Q: What chemical problem does this site pose for a binder? The target is a heme-binding protein from an alphaproteobacterium.

A: Most of the site is greasy and finely contoured: leucines, alanines and glycines, with a tryptophan and two phenylalanines among them. An arginine and two lysines add positive charge. A binder has to cover the greasy part with side chains of the right size and still find partners for the polar groups. Everything said here about structure and binding is computed: a prediction model's reasonable guesses, not laboratory measurements.

Q: Here are the two chains. The binder is a small helical protein of 63 residues.
Target: MKLKTNLSLDVANNIIDSAIENGREQNLLPLTVVILDSGGKIIASKSEDGSSNMRFEIAYGKAWGALGLGMSSRLIADKMSSRPTFLNALAALSKGKFIPVPGGVLIEDAEGFTIGALGISGDTSEKDEYCAITAIKESGLFPEPAEIDLSLNSSYRSKFY
Starting binder: DEELFNYLKRAFGELTIEEKKLLIRLMRFQYPDFFPDDIDPDDLDDEELEDLLEEFREFLRRQ

This is the structural model for those sequences.
Amino acid sequence: MKLKTNLSLDVANNIIDSAIENGREQNLLPLTVVILDSGGKIIASKSEDGSSNMRFEIAYGKAWGALGLGMSSRLIADKMSSRPTFLNALAALSKGKFIPVPGGVLIEDAEGFTIGALGISGDTSEKDEYCAITAIKESGLFPEPAEIDLSLNSSYRSKFY
Amino acid sequence: DEELFNYLKRAFGELTIEEKKLLIRLMRFQYPDFFPDDIDPDDLDDEELEDLLEEFREFLRRQ
């Protein structure tokens, strides 16, 4: 994992606003968005009106797990779903903070350094991840994973091809 | 709880080397007072990795 110590508050707020706007464009349920720096400190977060209380913990846990493991929460889910002993140990040791489902995305700079992570909760995990990836790209930064999951509903896919 | 501790003891014995490294990467966020600053599990050989995990398991038992 390549680390960088800076993701500014202004850039973080722009990413959050872009993620929320992407969710409004897709008529998603109210989102909660959390951005962590490379050390796991919360830089900023926003919850749309109507977002439930648990959404912050879920969004935070997606980003926290992604940054801690050095891979997106989608890749965590894909690689580790067949290893329930390992996942259960991580969940117990993290006291429930570990959320291994899509919606936690690493933020990289142009040099490939991880400068933070973005977590989103509110709609389906795949739609949360779509908002995260798209928002990072729109802010001129580089998400990991770099591409949305093209197996999402056909309106996404047809518009992007 | 004794059931949780026994589960974790068994679980640590079942993990692959790669899973043990991933566990340490995540747990340094959760337990920053236990893990040395700037530890990188990829820099540990297998014996050092096992020693660290045994120390971590003992730390958890004292909690």
How does the binder sit on the target?

A: In the model, helix 2 does much of the work. Binder L22, L23, L26 and F29 cover target residues from W64 to L93, while binder E19 forms a salt bridge with target R83. Helix 1 adds Y7, L8, F12 and E14, and L15 follows in the loop.

Q: Take L23F, in the middle of helix 2. Tighter or looser binding?

A: Looser, by a large predicted margin, so the best design so far stays as it is. L23 packs on target L90 and L93. With F23, the model finds no docking it trusts, so there are no new contacts to compare. The bulkier ring may not fit among the neighbors present here.

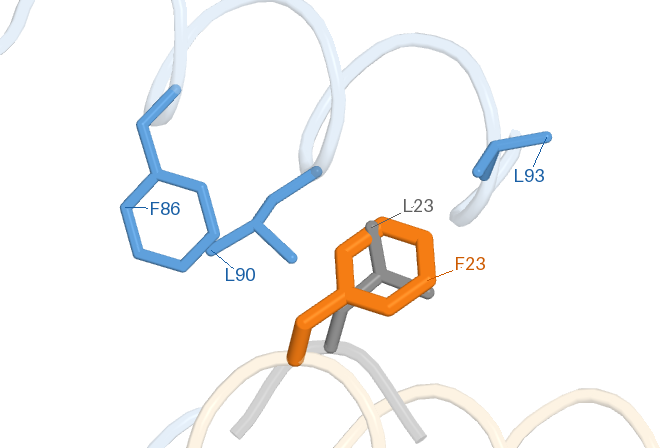
L23F near target F86, L90 and L93, with the old side chain in gray, the new one in orange and the target's residues in blue. Only one of the repeated predictions is pictured each time, with dashes for its possible hydrogen bonds; the description keeps to bonds found in a majority of the models.

Q: Describe how the design with Y7W, L26A and R28A binds, compared with the best design so far.

A: It is predicted to bind more weakly, a plain loss, and is not kept. L26 packs on target W64, G68, L69, L90 and F98; A26 packs only on L69, though its backbone hydrogen-bonds to that of G68. W7 loses Y7's hydrogen bond to the backbone of T85 but adds packing on A89. R28 has no steady contact before or after the change. The lost greasy surface at 26 is a likely cause, but the three substitutions are not separated.

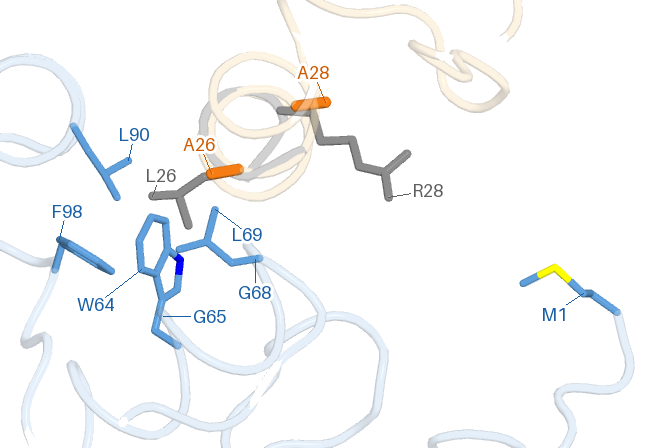
L26A and R28A, with target W64, G68, L69, L90 and F98 among the residues drawn.

Q: How should F29D, near the end of helix 2, be ranked against the best design so far?

A: Far below it, by prediction, so F29 stays. F29 packs on target W64, L67 and G68. With D29 the model reaches no dependable docking. Probably a charged side chain is a poor replacement for a ring on such a greasy patch.

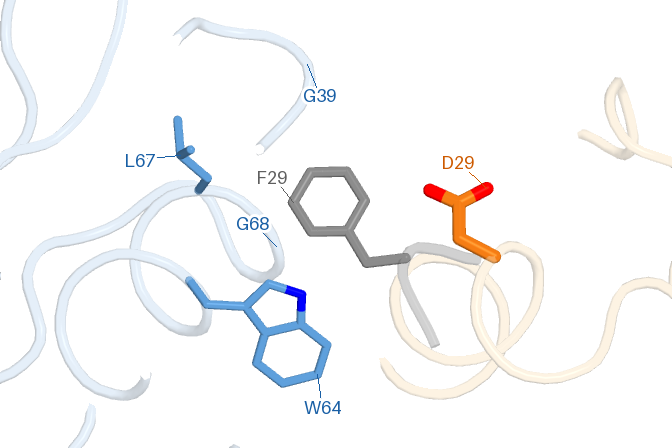
F29D beside target G39, W64, L67 and G68.

Q: With E14Q, at the end of helix 1, does the binder become less sticky toward the target?

A: No, it is predicted to be about equally sticky, and E14 is retained. The backbone at 14 still hydrogen-bonds to target R83. E14's hydrogen bond with T85 gives way to packing by Q14 on the same residue. Removing the negative charge seems to matter little, perhaps because Q14 is close to E14 in size and still polar.

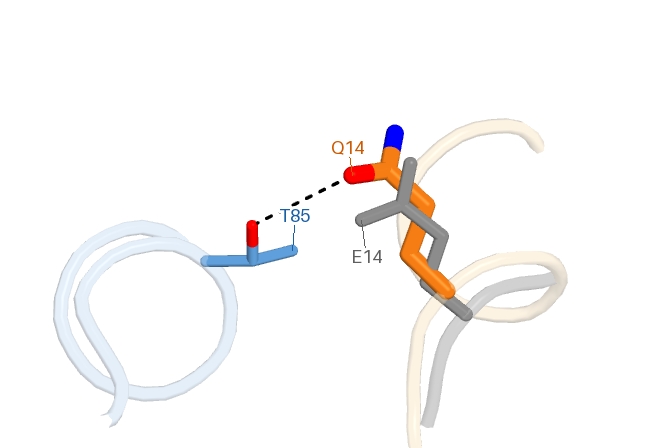
E14Q beside target T85.

Q: Statement: L26M with M27L, neighbors on helix 2, would impair recognition of the target. True?

A: True; the prediction is a plain loss, and neither substitution is kept. M26 still covers W64, G68, L69 and L90, trading F98 for L93, and L27 stays on L93 as M27 does. Elsewhere, F12 loses its packing on L93 and L22 its packing on L69. These shifts don't clearly explain the result, and the pair can't be split here.

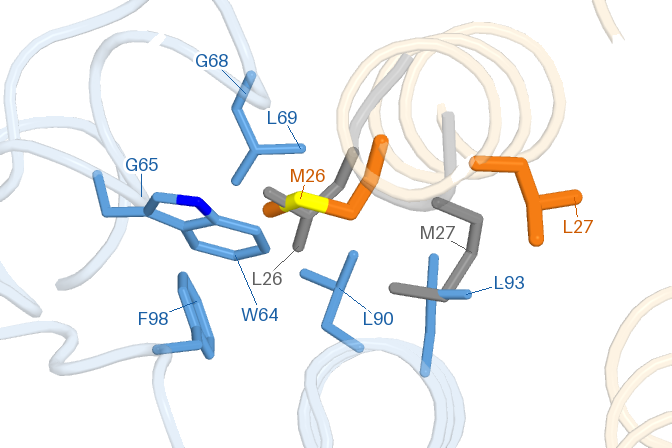
L26M and M27L, with target W64, G68, L69, L90, L93 and F98 among the residues drawn.

Q: Consider E14S with F29Y. Do they raise, lower or preserve binding?

A: They lower it, with a large predicted loss, and the best design so far is unchanged. No reliable docking emerges, so the fate of E14's bonds and F29's packing is unknown. Y29 keeps the ring but brings a polar hydroxyl to a greasy patch, which may hurt. S14 is also much shorter than E14, and nothing here tells the two effects apart.

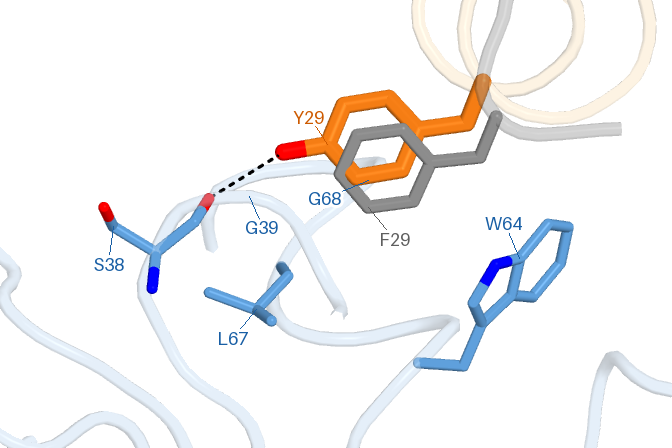
F29Y beside target S38, G39, W64, L67 and G68.

Q: Now L26M again, this time with I39K in a loop. Tighter or looser?

A: Neither, really: the predicted binding is about level, and the pair is not carried forward. M26 keeps all of L26's contacts and adds L93. Position 39 has no steady target contact with either residue. Leucine and methionine are both greasy and similar in size, so they may be close to interchangeable at 26.

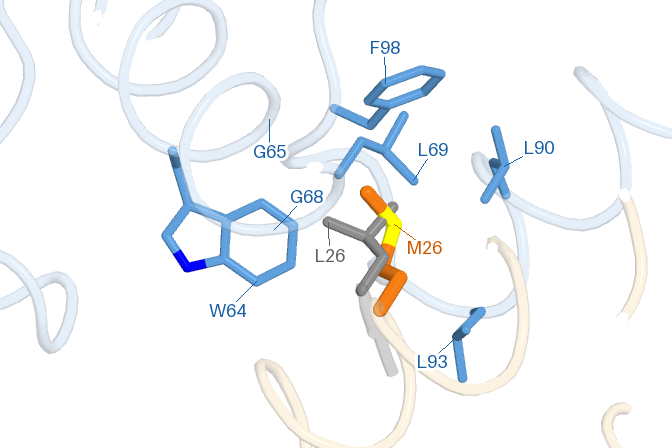
L26M, with target W64, G68, L69, L90, L93 and F98 among the residues drawn.

Q: Describe how the F29V design binds compared with the best design so far.

A: More weakly, by a plain predicted margin, so F29 remains. V29 is greasy but smaller: it keeps the packing on target W64 and loses L67 and G68. The likely problem is too little surface.

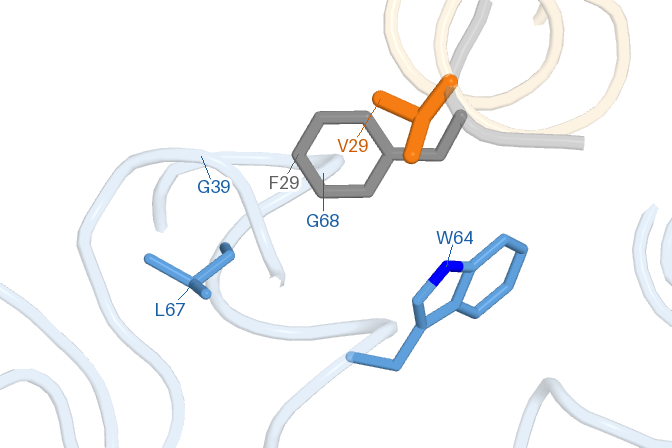
F29V beside target G39, W64, L67 and G68.

Q: How should L8F, on helix 1, be ranked against the best design so far?

A: Far below it in predicted binding; L8 stays. L8 packs on target A89 and L93, and with F8 the model no longer settles on a docking. The larger ring may be too big for the space available, though there is no trusted pose to show it.

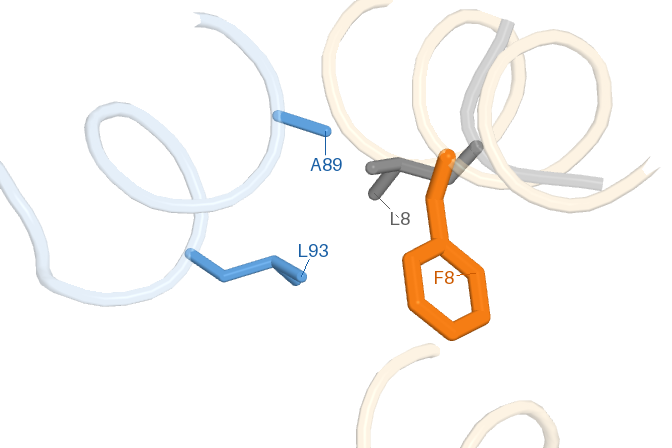
L8F beside target A89 and L93.

Q: With E19K, at the start of helix 2, does the binder become less sticky toward the target?

A: Yes, much less sticky by prediction, and E19 is kept. E19 forms a salt bridge with target R83 and packs on F86. K19 puts a positive charge where the partner is already positive, so attraction probably turns into repulsion. The model gives no confident docking.

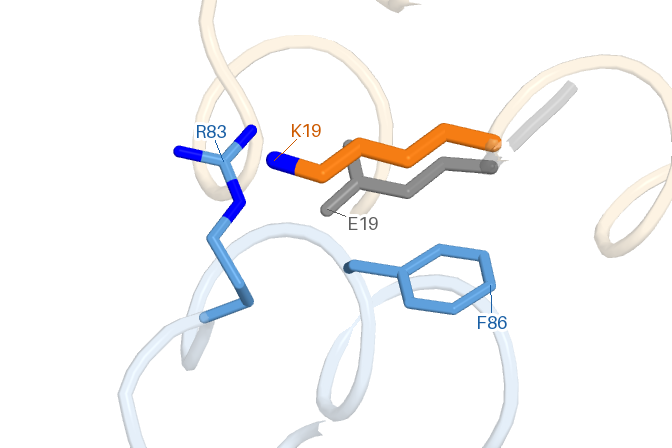
E19K laid onto the earlier design's pose, beside target R83 and F86.

Q: Statement: L15E, in the loop before helix 2, would impair recognition of the target. True?

A: True, and the predicted impairment is large, so L15 stays. L15 packs on the ring of target F86. E15 would bring a charge to that greasy contact, a likely reason that no convincing docking appears.

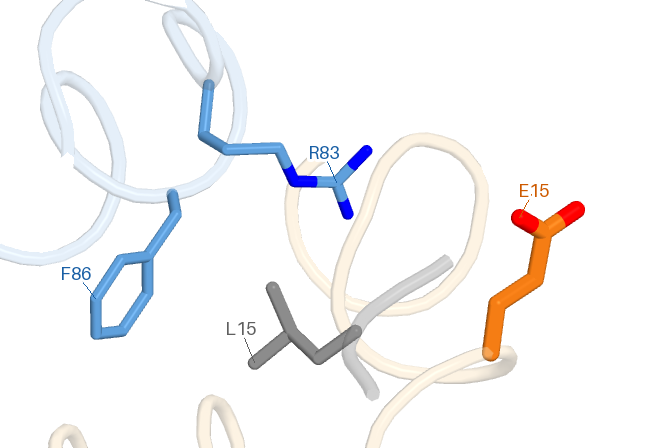
L15E laid onto the earlier design's pose, beside target R83 and F86.

Q: Consider L15F, L23F and L26M together. Do they raise, lower or preserve binding?

A: They raise it: the prediction is plainly better, and all three are carried forward. F15 packs on target T85, F86 and A89, where L15 reaches only F86. F23 covers F86, A89, L90 and L93. M26 keeps G68, L69, L90 and F98 but gives up W64. L23F alone is predicted to be very harmful, so its effect depends on its companions. Perhaps the new neighbors make room for the ring, but which one matters is not isolated.

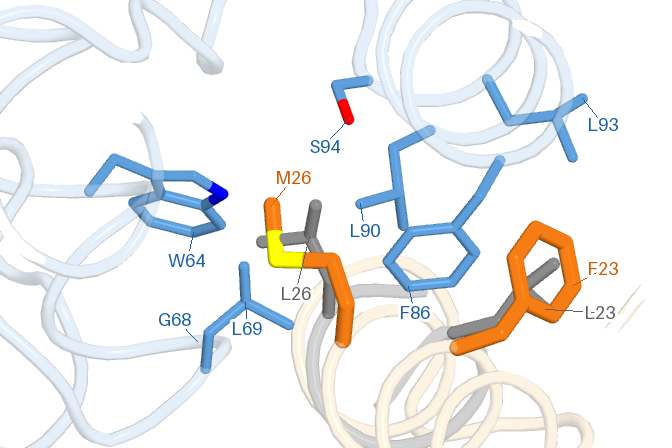
L23F and L26M, with target W64, G68, L69, F86, L90 and L93 among the residues drawn.

Q: On that new design, take E19F, L22K and R25M, all on helix 2. Tighter or looser?

A: Looser, by a large predicted margin; none is kept. E19 has its salt bridge with target R83, L22 packs on M71, and R25 packs on L69. The variant has no trustworthy docking. F19 cannot form the salt bridge and K22 places a charge at a greasy contact, so either could contribute, but the three are not separated.

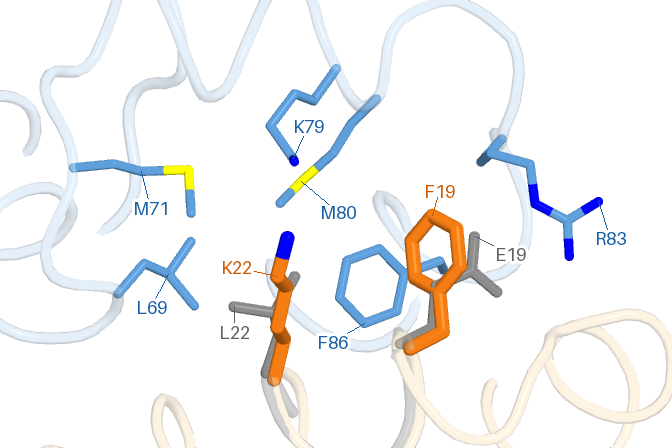
E19F and L22K laid onto the earlier design's pose, with target L69, M71, R83 and F86 among the residues drawn.

Q: Describe how the design with L22S, M27F and Y31F binds compared with the best design so far.

A: Far more weakly, according to the prediction, and it is dropped. L22 packs on target M71, M27 packs on L93, and Y31 hydrogen-bonds to the backbone of L93. F31 has no hydroxyl to make that bond, and S22 is small and polar where L22 is greasy. Either may matter, as may the bulk of F27; without a confident docking, the blame can't be assigned.

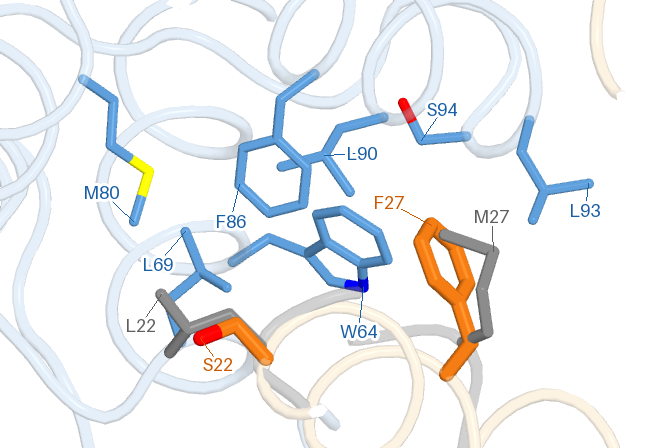
M27F and L22S, with target W64, L69, F86, L90 and L93 among the residues drawn.

Q: How should F35R, in the loop after helix 2, be ranked against the best design so far?

A: Above it, by a plain predicted margin, so R35 is carried forward. Neither F35 nor R35 has a steady target contact. Elsewhere, M26 regains W64 and L22 regains L69, while Y7 loses its hydrogen bond to the backbone of T85. Those mixed changes don't explain the gain.

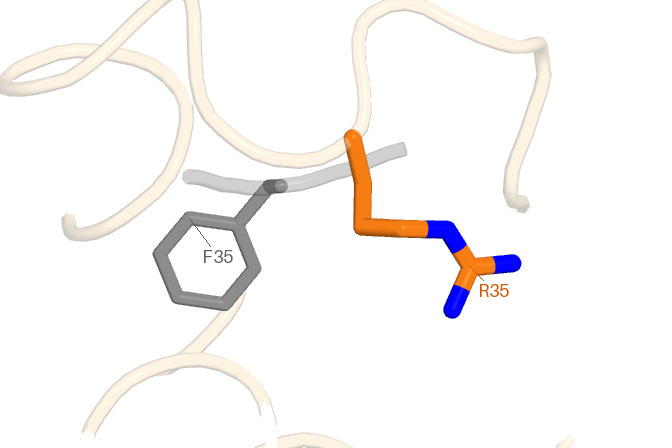
F35R, with no target residue close enough to be drawn.

Q: With L4F, L8A and F29V together, does the binder become less sticky toward the target?

A: Yes, far less sticky by prediction, and all three are rejected. F4 keeps L4's packing on target A92 and adds L93, but A8 loses L8's contact with A89. V29 holds W64 and G68 and gives up G39 and L67. Lost greasy surface at 8 and 29 is a reasonable suspect, although the shares are unknown.

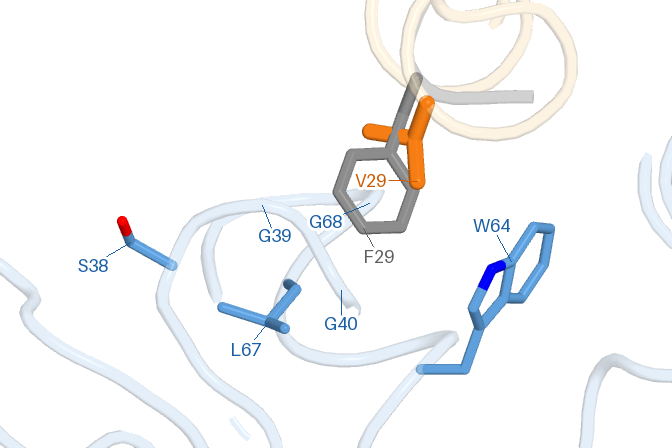
F29V, with target G39, W64, L67 and G68 among the residues drawn.

Q: Statement: M27L with L53M, on helices 2 and 3, would impair recognition of the target. True?

A: Not true; recognition is predicted to improve plainly, and both are carried forward. L27 packs on target L93 just as M27 does, and position 53 has no steady contact either way. F23 gains F86, while L22 loses L69 and F56 loses L93. The contacts leave the gain unexplained, and neither substitution can claim it alone.

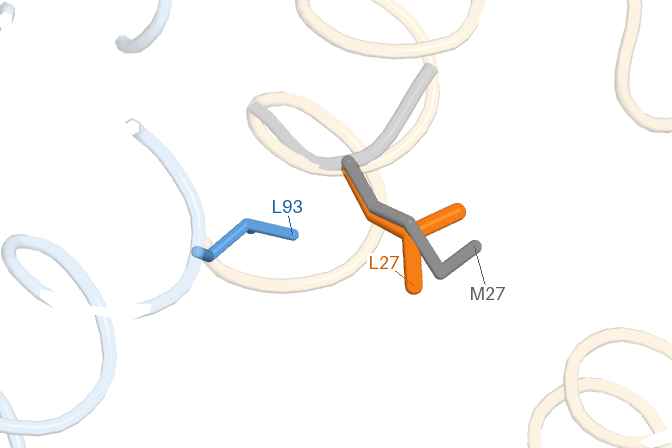
M27L beside target L93.

Q: Consider F29G. Does it raise, lower or preserve binding?

A: It lowers it, with a large predicted loss, so F29 stays. F29 packs on target G39, W64, L67 and G68; G29, with no side chain to offer, only grazes W64. R25 also loses hydrogen bonds to the backbone of L67 and G68, and Q30 loses one to the backbone of L93. Missing greasy surface is the likely root.

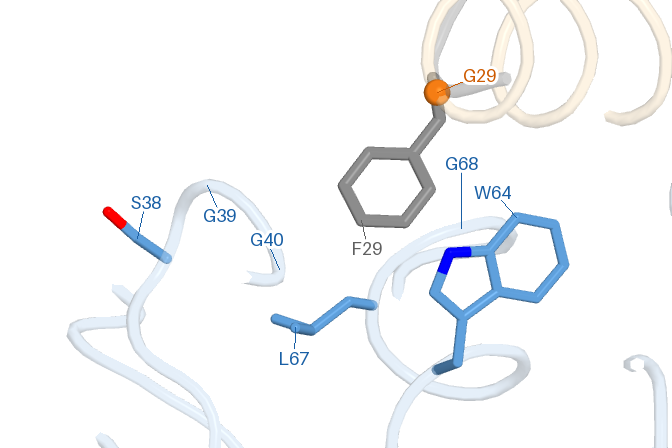
F29G, with target G39, W64, L67 and G68 among the residues drawn.

Q: Which design stands as the overall best?

A: The one carrying L15F, L23F, L26M, M27L, F35R and L53M, predicted to bind far better than the start.
Best binder: DEELFNYLKRAFGEFTIEEKKLFIRMLRFQYPDFRPDDIDPDDLDDEELEDLMEEFREFLRRQ

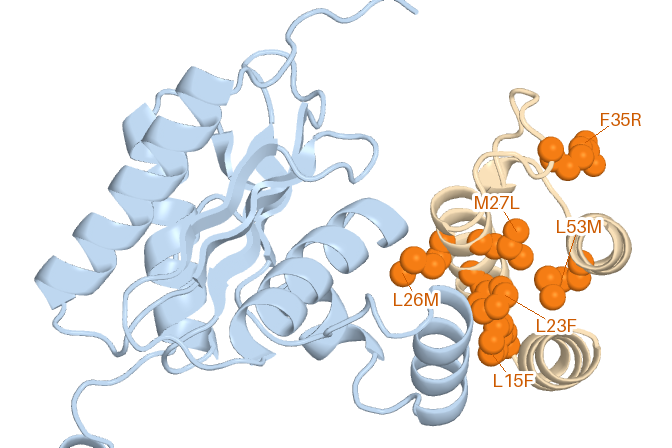
The whole final complex, with the target in pale blue, the binder in pale orange and the side chains that differ from the start as orange spheres.

Q: What, then, does this target want from a binder?

A: The predictions favor a phenylalanine at 29, over W64, L67 and G68: aspartate, valine and glycine each lose binding alone, and tyrosine loses it alongside E14S. They favor an acid at 19 to pair with R83, and lysine there is strongly disfavored. Position 15 wants a greasy side chain against F86, not a charge. Phenylalanines at 15 and 23 do well together with M26, but F23 alone in the starting design does not.

Position 26 suits leucine or methionine, while alanine appears in a weaker design. Leucine fits at 8, where phenylalanine looks too large and alanine arrives only in a losing combination. Leucine also looks sensible at 22, though lysine and serine are tested there only in company. Position 27 accepts methionine or leucine, depending on context, and 14 tolerates glutamine.

In the final model, R25 and Q30 hydrogen-bond to the target's backbone, so polar side chains have a place too. The things to avoid are charge on the greasy patches, positive charge facing R83, and shrinking F29. The gains that come with F35R and with M27L plus L53M remain unexplained by contacts, so they are weak ground for a general rule.